Engineer: What surface does this minibinder cover? The target is the PABC domain of the cytoplasmic and nuclear polyadenylate-binding protein from Meyerozyma guilliermondii.

Target sequence: PQRDLAAIISTVPVDQQKRILGEELYPKIVATGKAQEPEAAGKITGMMLDLENEEILALLEDDELFENHFEDALTAFEEYKK

Starting binder, 86 residues: MEEFSELFSEELSEILKKIADFVDENGSLEAEWNFGRFLIRLIKARKNGEMSEEFIEEIISEAEANGFSEVVDLEELREALREYIQ

Here is the predicted structure of the unmutated complex.
Amino acid sequence: PQRDLAAIISTVPVDQQKRILGEELYPKIVATGKAQEPEAAGKITGMMLDLENEEILALLEDDELFENHFEDALTAFEEYKK
Amino acid sequence: MEEFSELFSEELSEILKKIADFVDENGSLEAEWNFGRFLIRLIKARKNGEMSEEFIEEIISEAEANGFSEVVDLEELREALREYIQ
């Protein structure tokens, strides 16, 4: 279904914008199969939420851009866990 | 067996582990997201050499806002971070 996340984001307080974006990001991160636990996927979601909202919106619509940012976050997460 | 620079000291790593365990056991999914943002900010500061008193105060304020003081002493966190100040 067609979603207009940019329009939705424009209607909510700044504090809630990251929650909405996280709800879109988290399932995509789980679907990669590379964050084997819900807790790890959650932390990686948070790492990606540090990006600017416009950048997050872009990667939600572009699989290649998503993969690039996801790989960066996954690398940081794995480095932290060592 | 040559080490890359360790990301965090053992003291800081232990503090972060306590927070992670708390969030994993007692937090919501959103709490996991909040901790993840907290972590990447620390990771970026550590890797970029951008640890400063001002940044540390932002981190402590964030830790308090996220409720991490329930399981770690924020003064211990502050002192562990101060070891990285340029």
């Amino acid at each position: 279904p067609q979603r207009d996340l940019a329009a939705i984001i424009s209607t909510v307080p700044v504090d809630q914008q990251k929650r909405i974006l996280g709800e879109e990001l988290y399932p995509k991160i789980v679907a990669t199969g590379k964050a084997q636990e819900p807790e790890a996927a959650g932390k990686i979601t948070g790492m990606m939420l540090d990006l600017e909202n416009e950048e997050i919106l872009a990667l939600l619509e572009d699989d290649e851009l998503f993969e690039n940012h996801f790989e960066d976050a996954l690398t940081a997460f794995e480095e932290y866990k060592k | 067996m040559e080490e890359f620079s360790e990301l965090f000291s053992e003291e800081l790593s232990e503090i972060l582990k306590k927070i992670a365990d708390f969030v994993d056991e007692n937090g919501s999914l959103e709490a996991e997201w909040n901790f993840g943002r907290f972590l990447i900010r620390l990771i970026k500061a550590r890797k970029n050499g951008e640890m400063s008193e001002e940044f540390i105060e932002e981190i402590i304020s964030e830790a308090e806002a996220n409720g991490f003081s329930e399981v770690v002493d924020l003064e211990e966190l502050r002192e562990a971070l101060r070891e990285y100040i340029q």

Analyst: It covers a mostly helical face, where the target's G22, G42 and G46 lie among Y26, T45, M47 and L49, with Y80 and the charged K43, D50 and E79 also in reach. The binder's second helix makes most of the contacts. All structures and binding changes here are computed, not measured.

Engineer: Taking the start as the parent sequence, how does the E32->L/I40->N/S69->G variant compare?

Analyst: It is predicted to bind about as well. In the binder's second helix, L32 loses the salt bridge to target K43 but lies against that lysine, while N40 stays beside target M47 and adds a hydrogen bond to D50. Binder loop position 69 has no lasting contact either way. The edits are dropped.

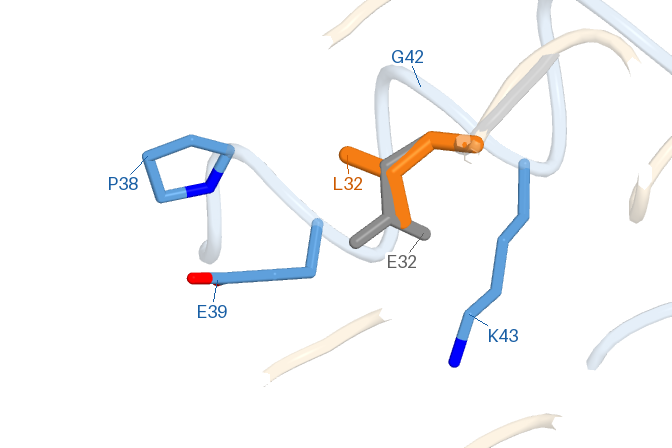
E32->L, with the old side chain gray, the new one orange, and target P38, E39, G42 and K43 blue. Throughout, dashed lines are the polar contacts of just the one model drawn; the text counts only contacts that most of the models share.

Engineer: Would you estimate that A20->S strengthens, weakens or preserves binding?

Analyst: Preserves it, by this prediction. Alanine and serine at this first-helix position both only graze target K43 and Y80, so the added hydroxyl probably has little to work with. The parent sequence stays.

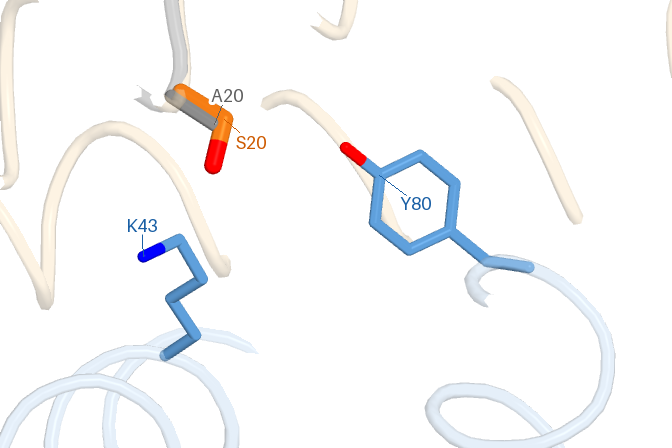
A20->S with target K43 and Y80.

Engineer: Does E32->Q sacrifice binding strength?

Analyst: Yes, predicted strength falls, so glutamate stays. Glutamine still touches target E39 and G42, but the salt bridge to K43 becomes a hydrogen bond. Lost charge may contribute, though it is an incomplete explanation, since the variant with uncharged leucine holds level.

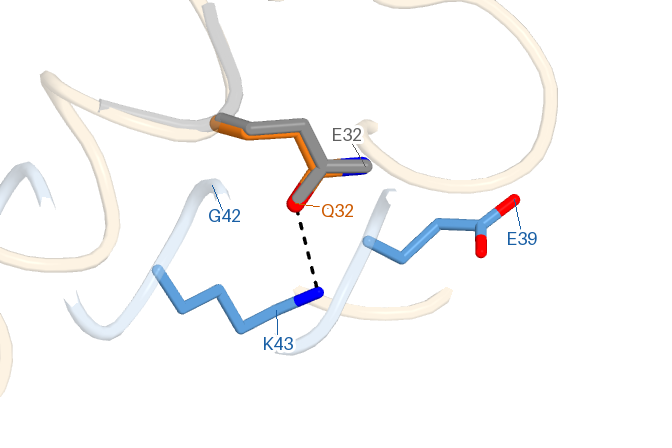
E32->Q with target E39, G42 and K43.

Engineer: Describe how W33->Y binds compared with the parent sequence.

Analyst: Slightly more tightly, as modelled, and it becomes the parent sequence. This second-helix tryptophan spreads across target R19, G22, E23, Y26, G42, T45 and L49. Tyrosine gives up R19 and E23, keeps the rest and hydrogen-bonds to the G22 backbone. Glycines leave room for a ring to lie close against a helix, and the smaller ring may fit that space better.

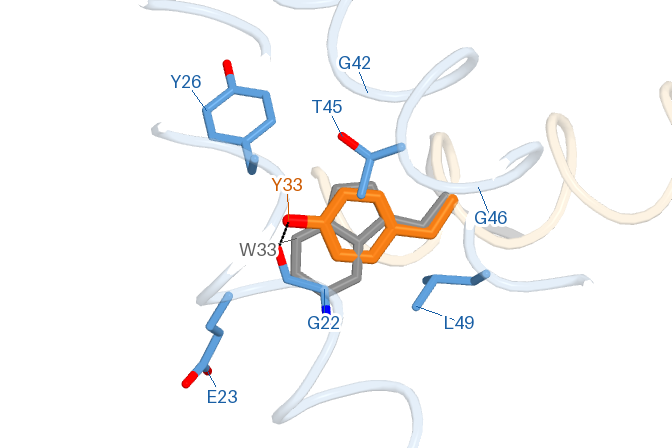
W33->Y with target G22, E23, Y26, G42, T45, G46 and L49.

Engineer: What is your best estimate for E32->L alone?

Analyst: Predicted binding is preserved, and the edit is not kept. Leucine rests against target E39, G42 and K43 without the salt bridge. Its nonpolar contact with the lysine may compensate in a way that glutamine's hydrogen bond does not.

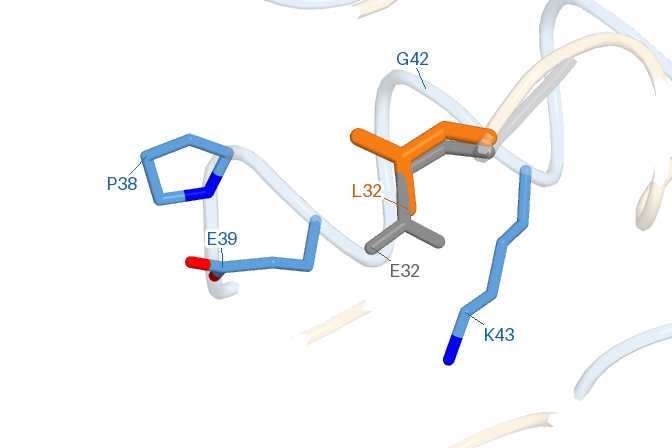
E32->L with target P38, E39, G42 and K43.

Engineer: Does S5->G/E32->R/Y33->F cost any strength?

Analyst: No, computed strength holds about level. Binder R32 loses target K43 and lies against P38, E39 and G42. Binder F33 keeps the ring's packing without its hydrogen bond, and loop position 5 has no steady contact before or after. A new salt bridge from binder E6 to target K82 might offset the losses. The parent sequence is unchanged.

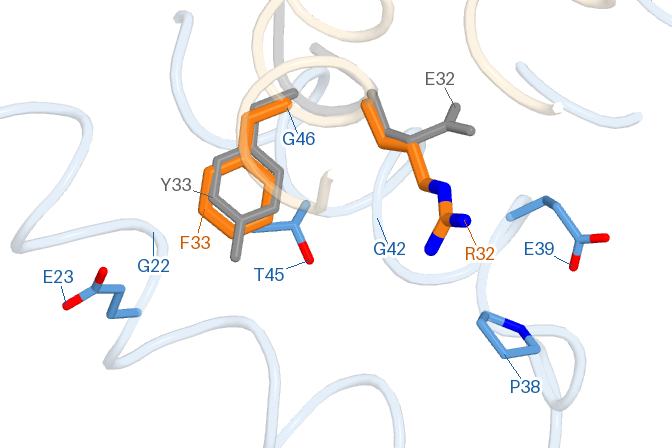
Y33->F and E32->R with target G22, E23, P38, E39, G42, T45 and G46.

Engineer: How does N26->Q/Y33->F/L42->I compare?

Analyst: It is predicted to bind more tightly, and all three edits carry forward. Phenylalanine again covers target G22, Y26, G42, T45 and L49, so tyrosine's hydrogen bond looks dispensable. Binder positions 26 and 42, in the first and second helices, make no lasting target contact in either form. The contacts don't explain the gain, and no single edit can claim it.

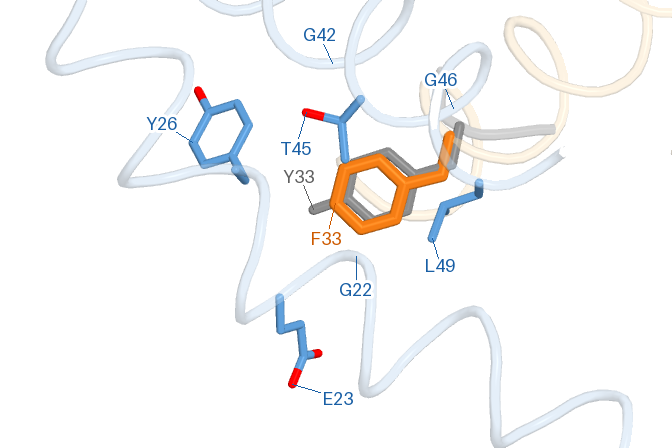
Y33->F with target G22, E23, Y26, G42, T45, G46 and L49.

Engineer: Would F33->H/G36->Y/I40->M strengthen, weaken or preserve binding?

Analyst: Weaken it greatly, by this prediction, so the edits are discarded. The variant has no reliable placement on the target, leaving only the old contacts to interpret. Binder G36, in the second helix, skims target K43, G46 and M47, where tyrosine may not fit. Histidine makes position 33 more polar, and methionine replaces an isoleucine resting on target M47 and D50. Any of these could contribute.

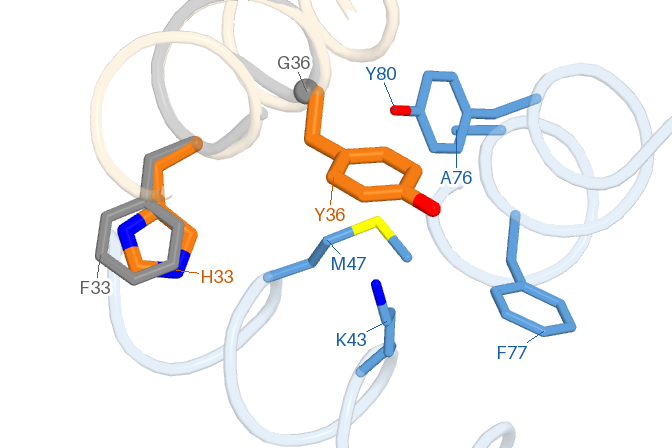
F33->H and G36->Y, with the old binder overlaid on the new pose, and target K43, M47, A76, F77 and Y80.

Engineer: Does S13->Q/E32->L/I40->S give up strength?

Analyst: Yes, a little predicted strength, and the parent sequence stands. Binder L32 again loses its salt bridge, while S40 stays against target M47 and hydrogen-bonds to D50. First-helix position 13 remains without steady contact. Serine offers less nonpolar surface than isoleucine, but its effect is not isolated here.

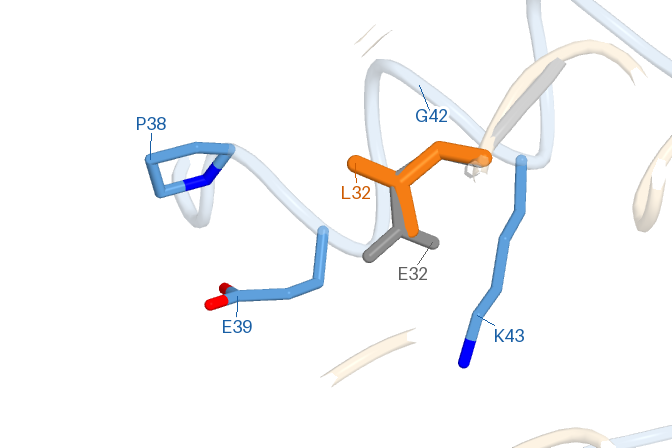
E32->L with target P38, E39, G42 and K43.

Engineer: Describe the binding of L29->E/F33->T/R37->Y.

Analyst: It is expected to be far weaker, and the variant is dropped. No trustworthy arrangement of the complex emerges. In the parent sequence's second helix, L29 and F33 both meet target Y26, while R37 reaches target K18, G46 and L49. Replacing the leucine with a charge and the ring with a small polar group plausibly strips away hydrophobic packing, though the new tyrosine may also matter.

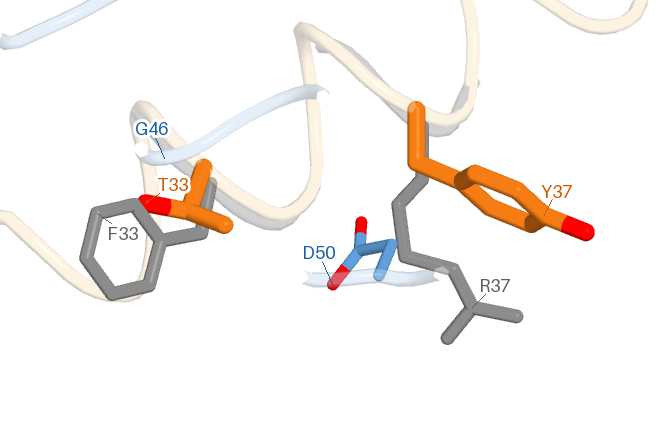
F33->T and R37->Y, with the old binder overlaid on the new pose, and target G46 and D50.

Engineer: What would you estimate for F33->M?

Analyst: Binding is preserved in the prediction, and phenylalanine stays. Methionine keeps target G22, T45 and L49, loses Y26 and G42, and adds G46. A flexible hydrophobic side chain can apparently stand in for the ring.

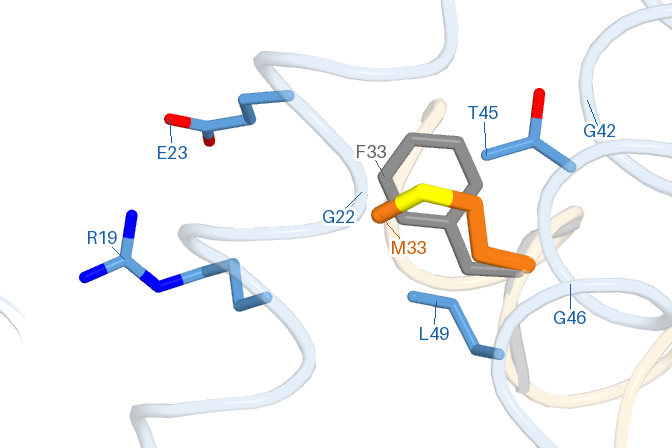
F33->M with target R19, G22, E23, G42, T45, G46 and L49.

Engineer: Does S28->T/R37->I/I40->S sacrifice strength?

Analyst: No, modelled strength is about the same. Binder I37 removes a positive charge close to target K18 while keeping the packing and the backbone hydrogen bond to G46. Binder S40 again hydrogen-bonds to target D50, and loop position 28 has no regular contact. Relieved repulsion and a smaller side chain at 40 might cancel, or both might matter little. None of the edits is kept.

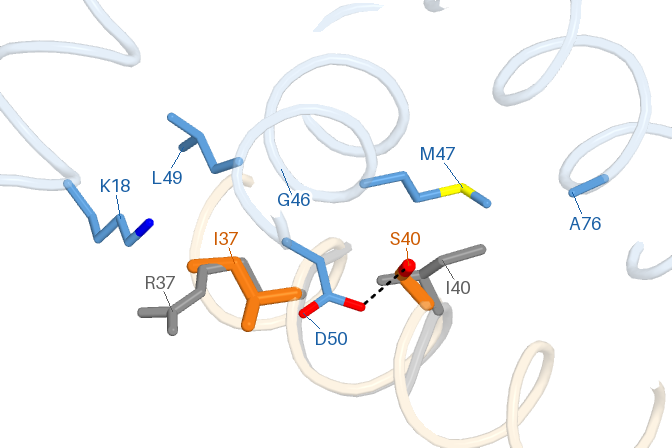
R37->I and I40->S with target K18, G46, M47, L49, D50 and A76.

Engineer: How does K17->F/R37->I/R41->K bind relative to the parent sequence?

Analyst: Slightly more tightly, as predicted, making it the new parent sequence. In the binder's first helix, F17 reaches target Y80 and K81, where lysine has no steady contact. Binder I37 lies against target G46 and L49 without the like-charge pairing at K18. In the second helix, K41 only brushes target D50, as the arginine does, while binder K44 gains a hydrogen bond to the D50 backbone. Added packing and reduced repulsion are both plausible reasons.

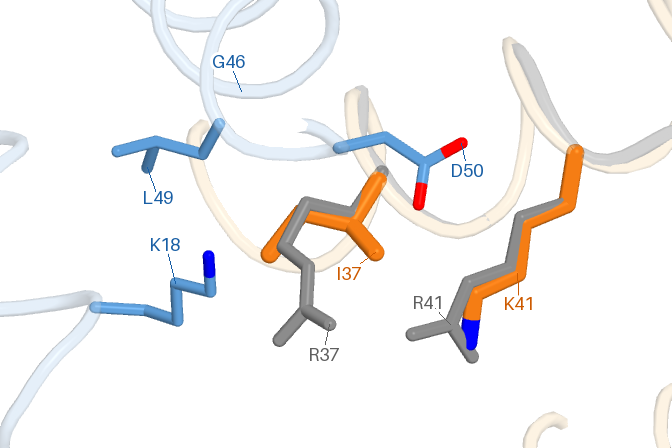
R37->I and R41->K with target K18, G46, L49 and D50.

Engineer: Does F17->K strengthen, weaken or preserve binding?

Analyst: Preserves it, by this prediction, so the parent sequence retains F17. The restored lysine loses the packing on target Y80 and only grazes K81. That suggests the preceding gain depends little on F17 and may owe more to the edits at binder positions 37 and 41.

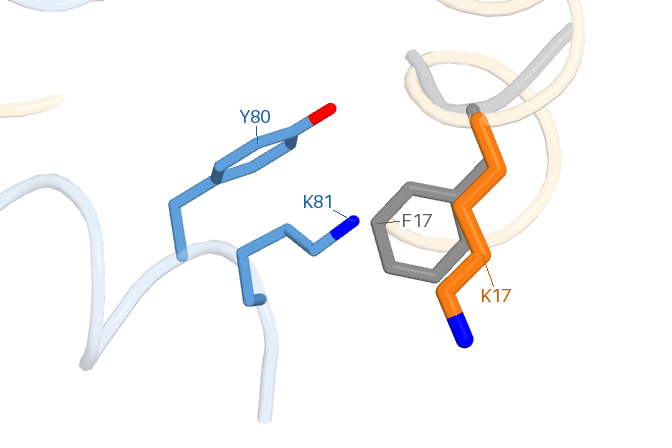
F17->K with target Y80 and K81.

Engineer: Which design is best overall?

Analyst: The one carrying K17->F/N26->Q/W33->F/R37->I/R41->K/L42->I. It is predicted to bind far better than the start, with a confidently modelled interface.

Its sequence: MEEFSELFSEELSEILFKIADFVDEQGSLEAEFNFGIFLIKIIKARKNGEMSEEFIEEIISEAEANGFSEVVDLEELREALREYIQ

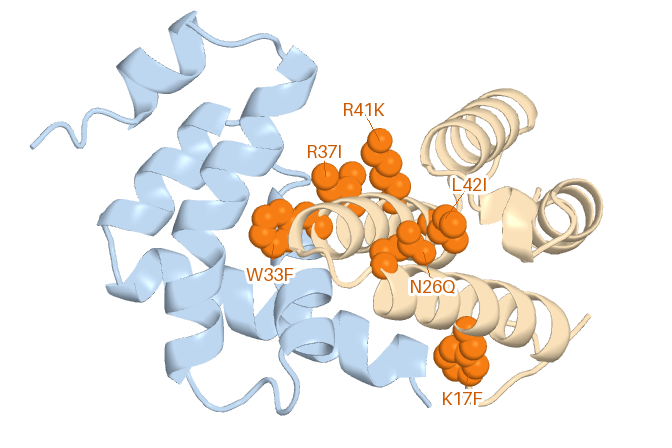
The final complex, with the target pale blue, the binder pale orange and side chains that differ from the start as orange spheres.

Engineer: So what does this target want from a binder?

Analyst: The predictions favor a sizeable hydrophobic side chain at binder position 33, over target G22, T45 and L49. Phenylalanine, tyrosine and methionine all serve, with tryptophan slightly behind tyrosine. Around it, the best design places L29 on target Y26, I37 on target G46 and L49, and I40 on target M47, though none of those positions is tested alone.

At binder position 32, glutamate or leucine is favored over glutamine beside target K43. Binder D24, K44 and K47 form salt bridges with target K43, D50 and E79, respectively, and binder L7, L16, F35 and L39 gather around target Y80. Those binder residues are never edited, so their importance is inferred from contacts.

The predictions most disfavor a polar replacement at binder position 33 combined with other second-helix edits, such as bulk in place of G36 or a charge in place of L29. The individual effects are unresolved, so the cautious choice is to keep 29 and 33 hydrophobic and 36 small.